The target was the HesB-like selenoprotein from Filifactor.

Target sequence: MIRFSHSYVFIQSQGGNNMSIRMNKEAADALKELLTSKGIEATDIRVFVAGFSCSGPQFNLAIDPAKEGDYSVEIDGFTLRAEQKLIDEFGGFEIKHFSDGTNSGIYIEPDIKPQSSCSSCGGGCH

Starting binder sequence: PTIFIANNELWYIDAIGGIIYLWRDKEEVRHPVRGDYFEVEAEFDGIRYRFMIVRDSNEPDKWYASARPIPN

Predicted complex (target, then binder):
Amino acid sequence: MIRFSHSYVFIQSQGGNNMSIRMNKEAADALKELLTSKGIEATDIRVFVAGFSCSGPQFNLAIDPAKEGDYSVEIDGFTLRAEQKLIDEFGGFEIKHFSDGTNSGIYIEPDIKPQSSCSSCGGGCH
Amino acid sequence: PTIFIANNELWYIDAIGGIIYLWRDKEEVRHPVRGDYFEVEAEFDGIRYRFMIVRDSNEPDKWYASARPIPN
Repeated sequence: MIRFSHSYVFIQSQGGNNMSIRMNKEAADALKELLTSKGIEATDIRVFVAGFSCSGPQFNLAIDPAKEGDYSVEIDGFTLRAEQKLIDEFGGFEIKHFSDGTNSGIYIEPDIKPQSSCSSCGGGCH
Repeated sequence: PTIFIANNELWYIDAIGGIIYLWRDKEEVRHPVRGDYFEVEAEFDGIRYRFMIVRDSNEPDKWYASARPIPN
């Protein structure tokens, strides 16, 4: 296992997306604190499509066990998962922490961002 | 019930008898199921949220959601 830790950065010699799901330290710390404060020991986290807006698809996190067809990666003590079809469609995901003064939280950004041309949105999008 | 993470909070969703139950800590709201995907608005601790609620396509008793704060 020790030799494999060194090679995890090497796995994706194609450039910037060595892992298809990534999470920064701030988000990992926030997630750990949140789960600990509620007494939850689960470490299996799923990225999923929660809905659609005129800005495109919206993603969220849930505590969910492994399923067949999942992409998974271990980061900071979590196992982060998404259906492989989502990885194929959106290229991957970044899990980030944000703060806007009154709220702070975790949000997910896809690597491939769809255009906001909202023909399927029922009309009013620009 | 499914636990989802939104706005640095842990939320719970379940559906029993055609009713969606959404809760956080001691506060709970209930809404009729309106399909496999729909939106509801509810207030928790003085803050209004829009919840997007989706039923899993593979597990009919499994539900997911997300929440976004909205202006009052």

Every structure and binding outcome described here came from computation, and none was measured in an experiment.

After M52Y, the binder was predicted to bind about as well as before. Its M52, on strand 6, had rested against the target's Q58, and the tyrosine kept that contact while also reaching the target's A50. The extra aromatic surface brought no clear benefit, so the starting binder remained the current lead.

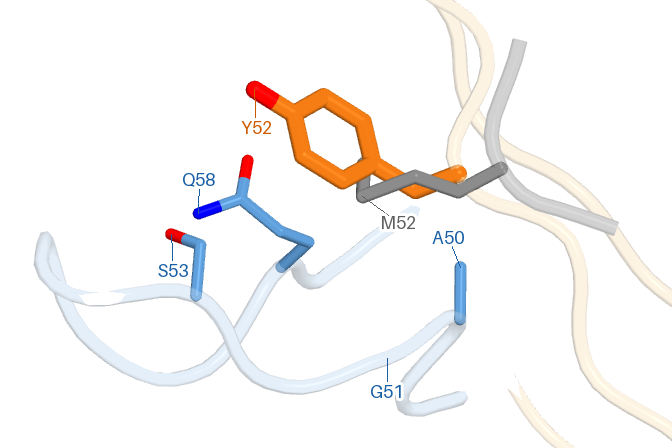
M52Y near the target's A50, G51, S53 and Q58, with the old side chain in gray, the new one in orange and target residues in blue. These views use one predicted model apiece and draw its polar contacts as dashes; the description keeps to bonds found in a majority of the models.

Applied to the current lead, R68N was predicted to be roughly neutral for binding. On binder strand 7, the long arginine had only grazed the target's Q58, whereas the shorter asparagine hydrogen-bonded to it. The binder's F4 also came against the target's A62. An exposed hydrogen bond may gain little over bonding to water, and the change was not kept.

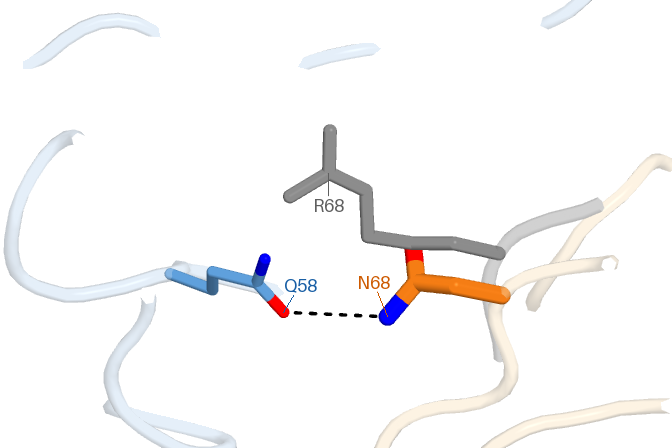
R68N beside the target's Q58.

The computed effect of E41I+S66E on binding was detrimental. Binder position 41, on strand 5, had no lasting contact with the target as either residue. On strand 7, S66 had sat against the target's N60, while the glutamate lay against A50 instead. A longer, charged side chain may have suited that small nonpolar neighbor poorly, though E41I could also have contributed. Both changes were dropped.

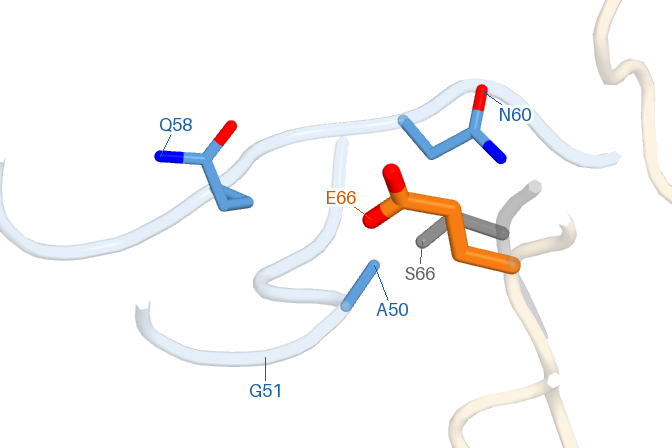
S66E with the target's A50, G51, Q58 and N60.

After L10K, the predicted affinity was much lower. L10, on binder strand 2, had nestled among the target's helical L34, L35 and K38 and the loop residue I40. With lysine, the complex could not be placed reliably. A positive charge was probably costly in this largely hydrophobic patch, especially next to the target's own lysine, and leucine stayed.

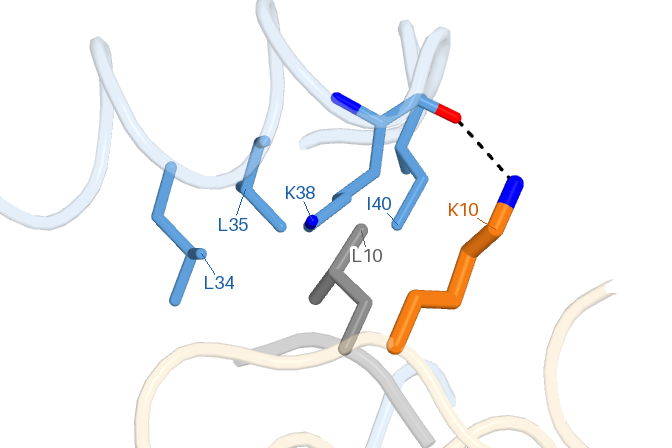
L10K among the target's L34, L35, K38 and I40.

Following S66D, the modelled complex showed severely impaired binding. The binder's serine had touched the target's N60, and the aspartate version had no trustworthy bound arrangement. This change came alone, so the loss belonged to position 66. Together with the glutamate design, it suggested that an acid was unwelcome against this part of the target's strands. Serine was retained.

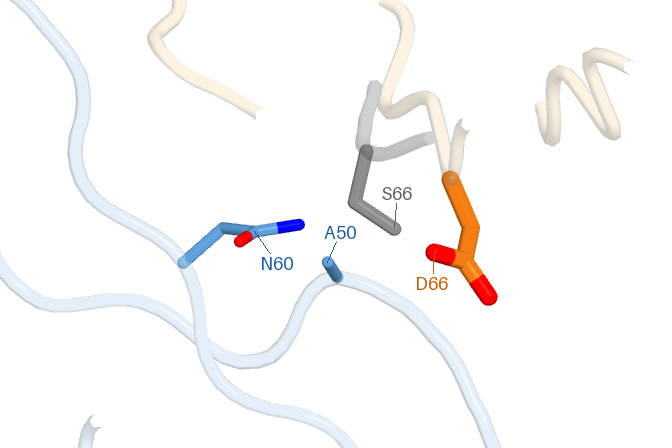
S66D near the target's A50 and N60.

N8Y+L10F meant a large loss in predicted affinity. The binder's loop residue N8 had brushed the target's L34, S104 and G105, while L10 occupied the hydrophobic patch. No dependable complex emerged with both aromatic rings in place. They may have been too bulky, but their effects could not be separated, and neither was adopted.

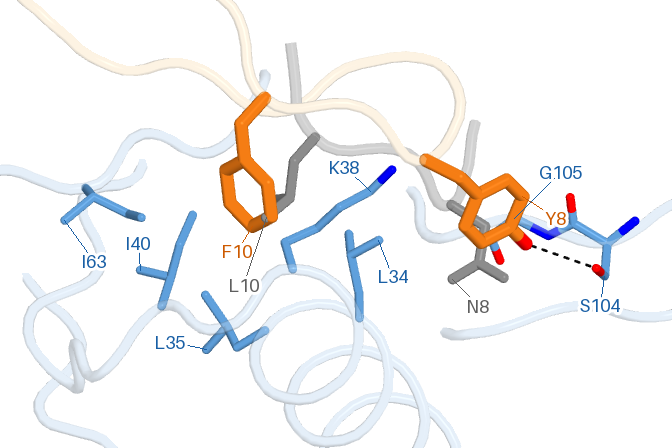
N8Y+L10F with the target's L34, L35, K38, I40, I63, S104 and G105.

After Y64Q, the binder was predicted to bind more loosely. Y64, on binder strand 7, had lain against the target's F48, A62 and D64 and hydrogen-bonded to its D64 and K67. Glutamine kept only the F48 contact, and the binder's K62 now sat near the like-charged target K67. Tyrosine's broad ring and polar tip seemed to do a job that an amide could not, so it stayed.

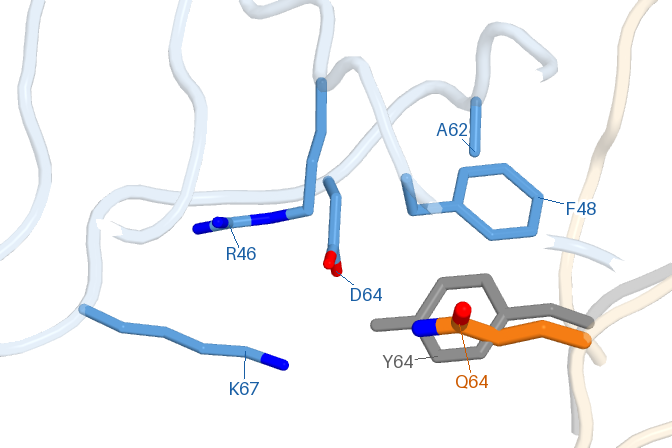
Y64Q with the target's R46, F48, A62, D64 and K67.

Applied to the current lead, N8Y+E9L was predicted to be highly detrimental to binding. The binder's N8 had made only light contacts, and E9, on strand 2, had merely skimmed the target's L34 and K38. The new design gave no reliable complex and was set aside. Losing such weak contacts did not explain the result. The recurrence of N8Y cast suspicion on the tyrosine, although it was not tested alone.

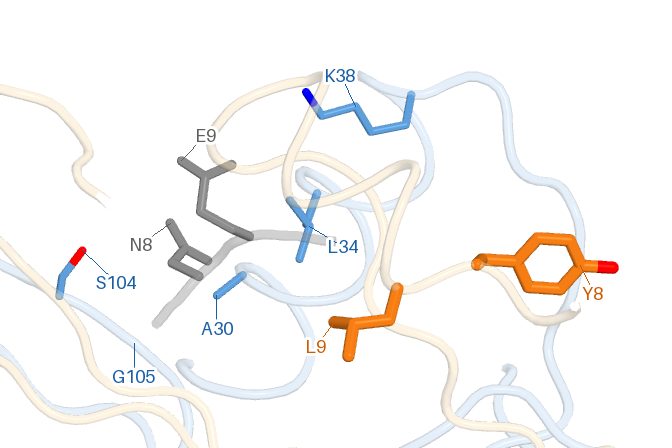
N8Y+E9L laid onto the earlier design's pose, with the target's A30, L34, K38, S104 and G105.

The modelled effect of I5N+Y64F on binding was strongly detrimental, and the binder's placement became uncertain. I5, on binder strand 1, had made backbone hydrogen bonds to the target's N60 and L61, with its side chain against L61. Asparagine is polar and less suited to a strand, so it may have weakened this pairing. Phenylalanine, meanwhile, lacked the hydroxyl for bonding to the target's D64 and K67. Either change could have been responsible, and both were discarded.

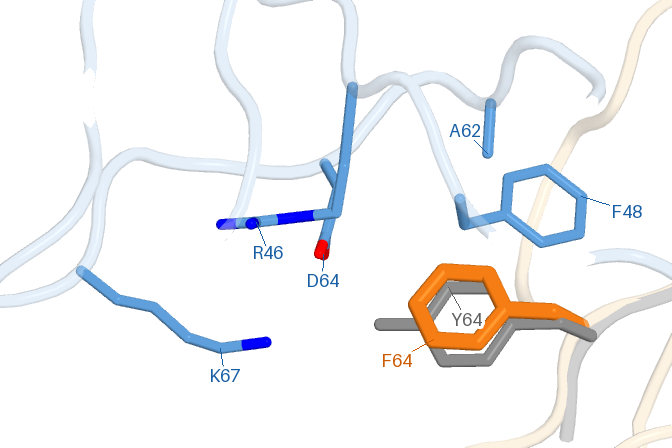
Y64F with the target's R46, F48, A62, D64 and K67.

After N7Q+R68T, the predicted affinity was about the same. Binder loop position 7 did not consistently touch the target as either amide, and threonine at 68 gave up the arginine's faint contact with the target's Q58. Both positions appeared peripheral, and the current lead stood.

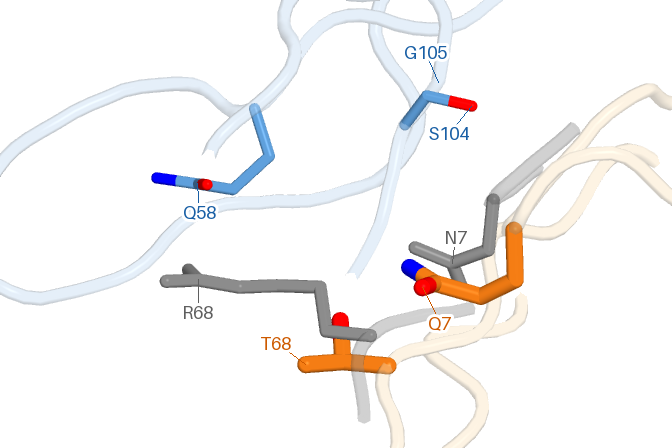
N7Q+R68T near the target's Q58, S104 and G105.

Following I3W, the modelled complex showed greatly impaired binding. I3, on binder strand 1, had paired backbone to backbone with the target's I63 and leaned on its side chain. Tryptophan left no convincing bound model, perhaps because its large ring prevented the strands from meeting. Isoleucine was kept.

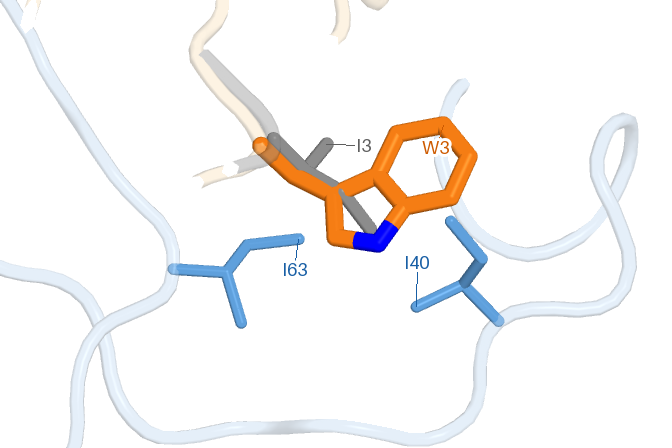
I3W beside the target's I40 and I63.

E9M+S66G brought a gain in computed affinity. The binder's M9 still skimmed the target's L34 but no longer reached K38, and G66 only brushed A50 and N60. These slight contacts did not account for the gain. Removing the side chain at 66 may have let the surfaces settle together, which would fit the losses with larger acidic residues, but neither change was isolated. This design became the current lead.

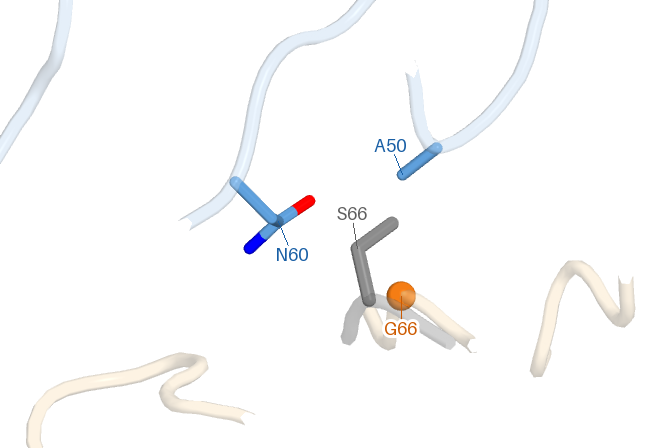
S66G near the target's A50 and N60.

After I5T+N8R, the binder was expected to bind far more loosely. In the current lead, I5 touched the target's L34 as well as L61, and N8 lay against G105 and hydrogen-bonded to the backbone of S104 and I106. The new design had no dependable docking arrangement and was dropped. Threonine offered less hydrophobic surface, and arginine may have been too long for the asparagine's niche, so either could have done the damage.

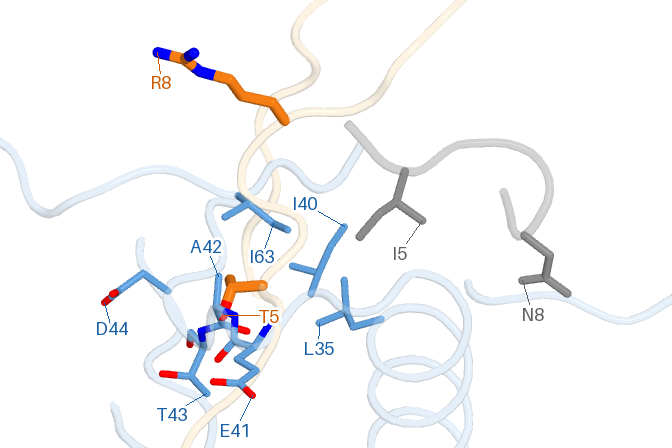
I5T+N8R laid onto the earlier design's pose, with the target's L35, I40, E41, A42, T43, D44 and I63.

Applied to the current lead, S57D+E59D was predicted to be beneficial for binding. In this binder loop, S57 had made no lasting contact, whereas D57 formed a salt bridge with the target's K85. Shortening E59 to aspartate gave up its salt bridge with the target's K67. The negative charge may have been better placed this way, though the credit could not be divided. Both changes entered the current lead.

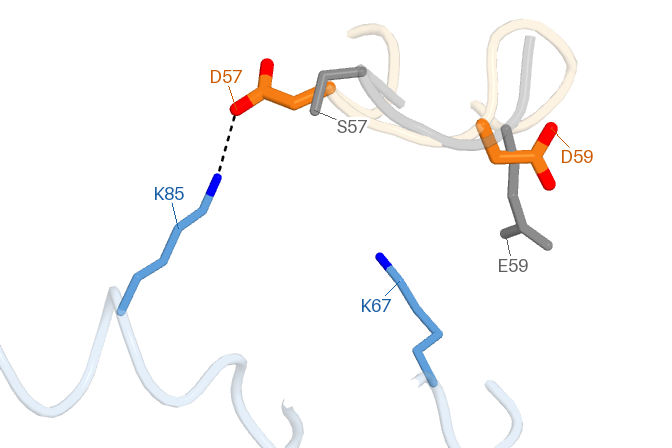
S57D+E59D with the target's K67 and K85.

The computed effect of D57E on binding was roughly neutral. The longer acid kept the salt bridge to the target's K85 but also approached the like-charged target E83. Elsewhere, the binder's R68 settled against the target's Q58. Either acid appeared able to serve here, and aspartate stayed.

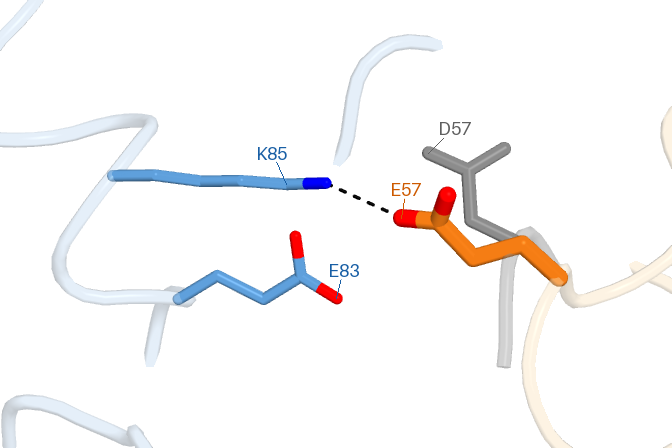
D57E near the target's E83 and K85.

After A65L, the predicted affinity was much lower. A65, on binder strand 7, had only grazed the target's F48 and A50, yet leucine left the complex without a reliable arrangement. The old contacts did not explain so large a loss. The extra bulk may have disturbed the binder's own packing or the neighboring Y64, and alanine was retained.

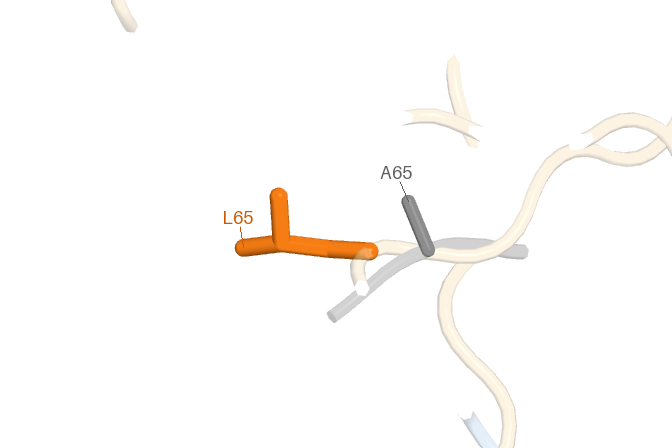
A65L laid onto the earlier design's pose, with no target residue close enough to be drawn.

Following A6H+Y64L, the modelled complex showed badly impaired binding. On binder strand 1, histidine lost the alanine's light touch on the target's N60. Y64 had covered the target's R46, F48, A62 and D64 and hydrogen-bonded to D64 and K67, but leucine reached only F48. The binder's N58 gained a hydrogen bond to the target's E83, and its D56 no longer sat near that acid, yet these shifts did not compensate. The resemblance to Y64Q implicated the missing tyrosine, although A6H may have added to the loss. Neither change was kept.

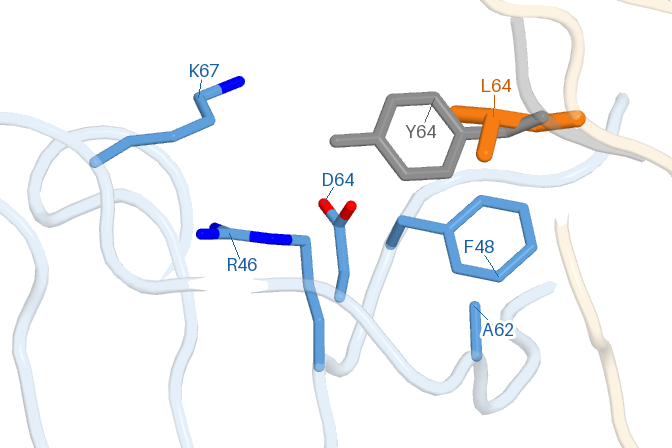
Y64L with the target's R46, F48, A62, D64 and K67.

M52S gave a gain in predicted affinity. In the current lead, the binder's methionine had rested on the target's G51. Serine instead hydrogen-bonded to the backbone of the target's A50, and the binder's Y37, on strand 5, came against the target's F52. As tyrosine at binder position 52 had been neutral, bulk seemed tolerated, but a small polar residue may have both engaged the target's backbone and made room for Y37. The change was carried forward.

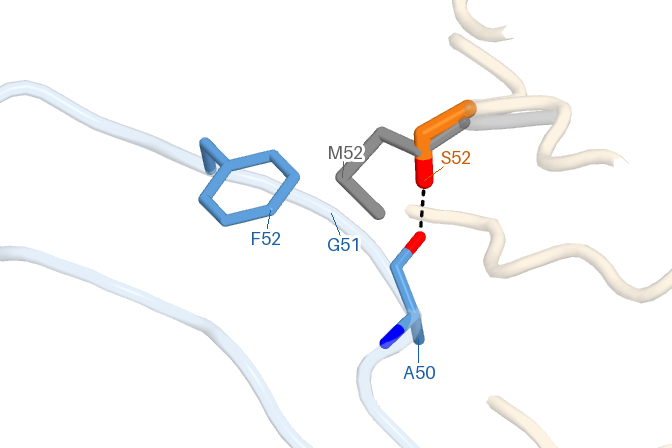
M52S beside the target's A50, G51 and F52.

The best design overall combined E9M, M52S, S57D, E59D and S66G. It had a confidently modelled interface and was predicted to bind far better than the starting binder.

Final binder sequence: PTIFIANNMLWYIDAIGGIIYLWRDKEEVRHPVRGDYFEVEAEFDGIRYRFSIVRDDNDPDKWYAGARPIPN

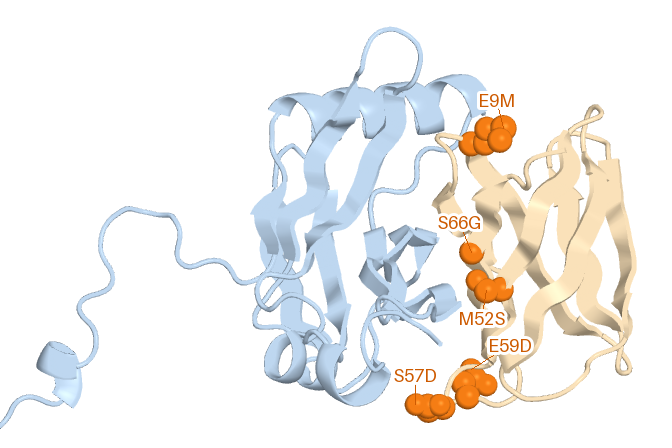
The whole final complex, with the target in pale blue, the binder in pale orange and the side chains that differ from the start as orange spheres.

For this target, the predictions favored a binder strand paired with the target's N60 to I63, carrying branched hydrophobic side chains like I3 and I5, together with a leucine at binder position 10 against the target's L34, L35 and K38. They also favored tyrosine at binder position 64, its ring over the target's F48 and A62 and its hydroxyl available to D64 and K67. Along the target's A50 to F52, the preferred arrangement was a small hydrogen-bonding residue at binder position 52, with Y37 touching the target's G51 and F52 and bonding to the F52 backbone.

Complementary charges surrounded this core, with the binder's D25, D56 and K62 meeting the target's K38, K67 and D64, respectively. An acid at binder position 57 could reach the target's K85, though that bridge was not among the final model's main contacts. Binder positions 7 and 68 tolerated the changes tried. The predictions argued for keeping positions 65 and 66 small, and against an acid at 66, lysine at 10, tryptophan at 3 or the loss of Y64. Designs with a more polar residue at 5 or a large one at 8 also fared poorly, although those changes were only seen in combination with others.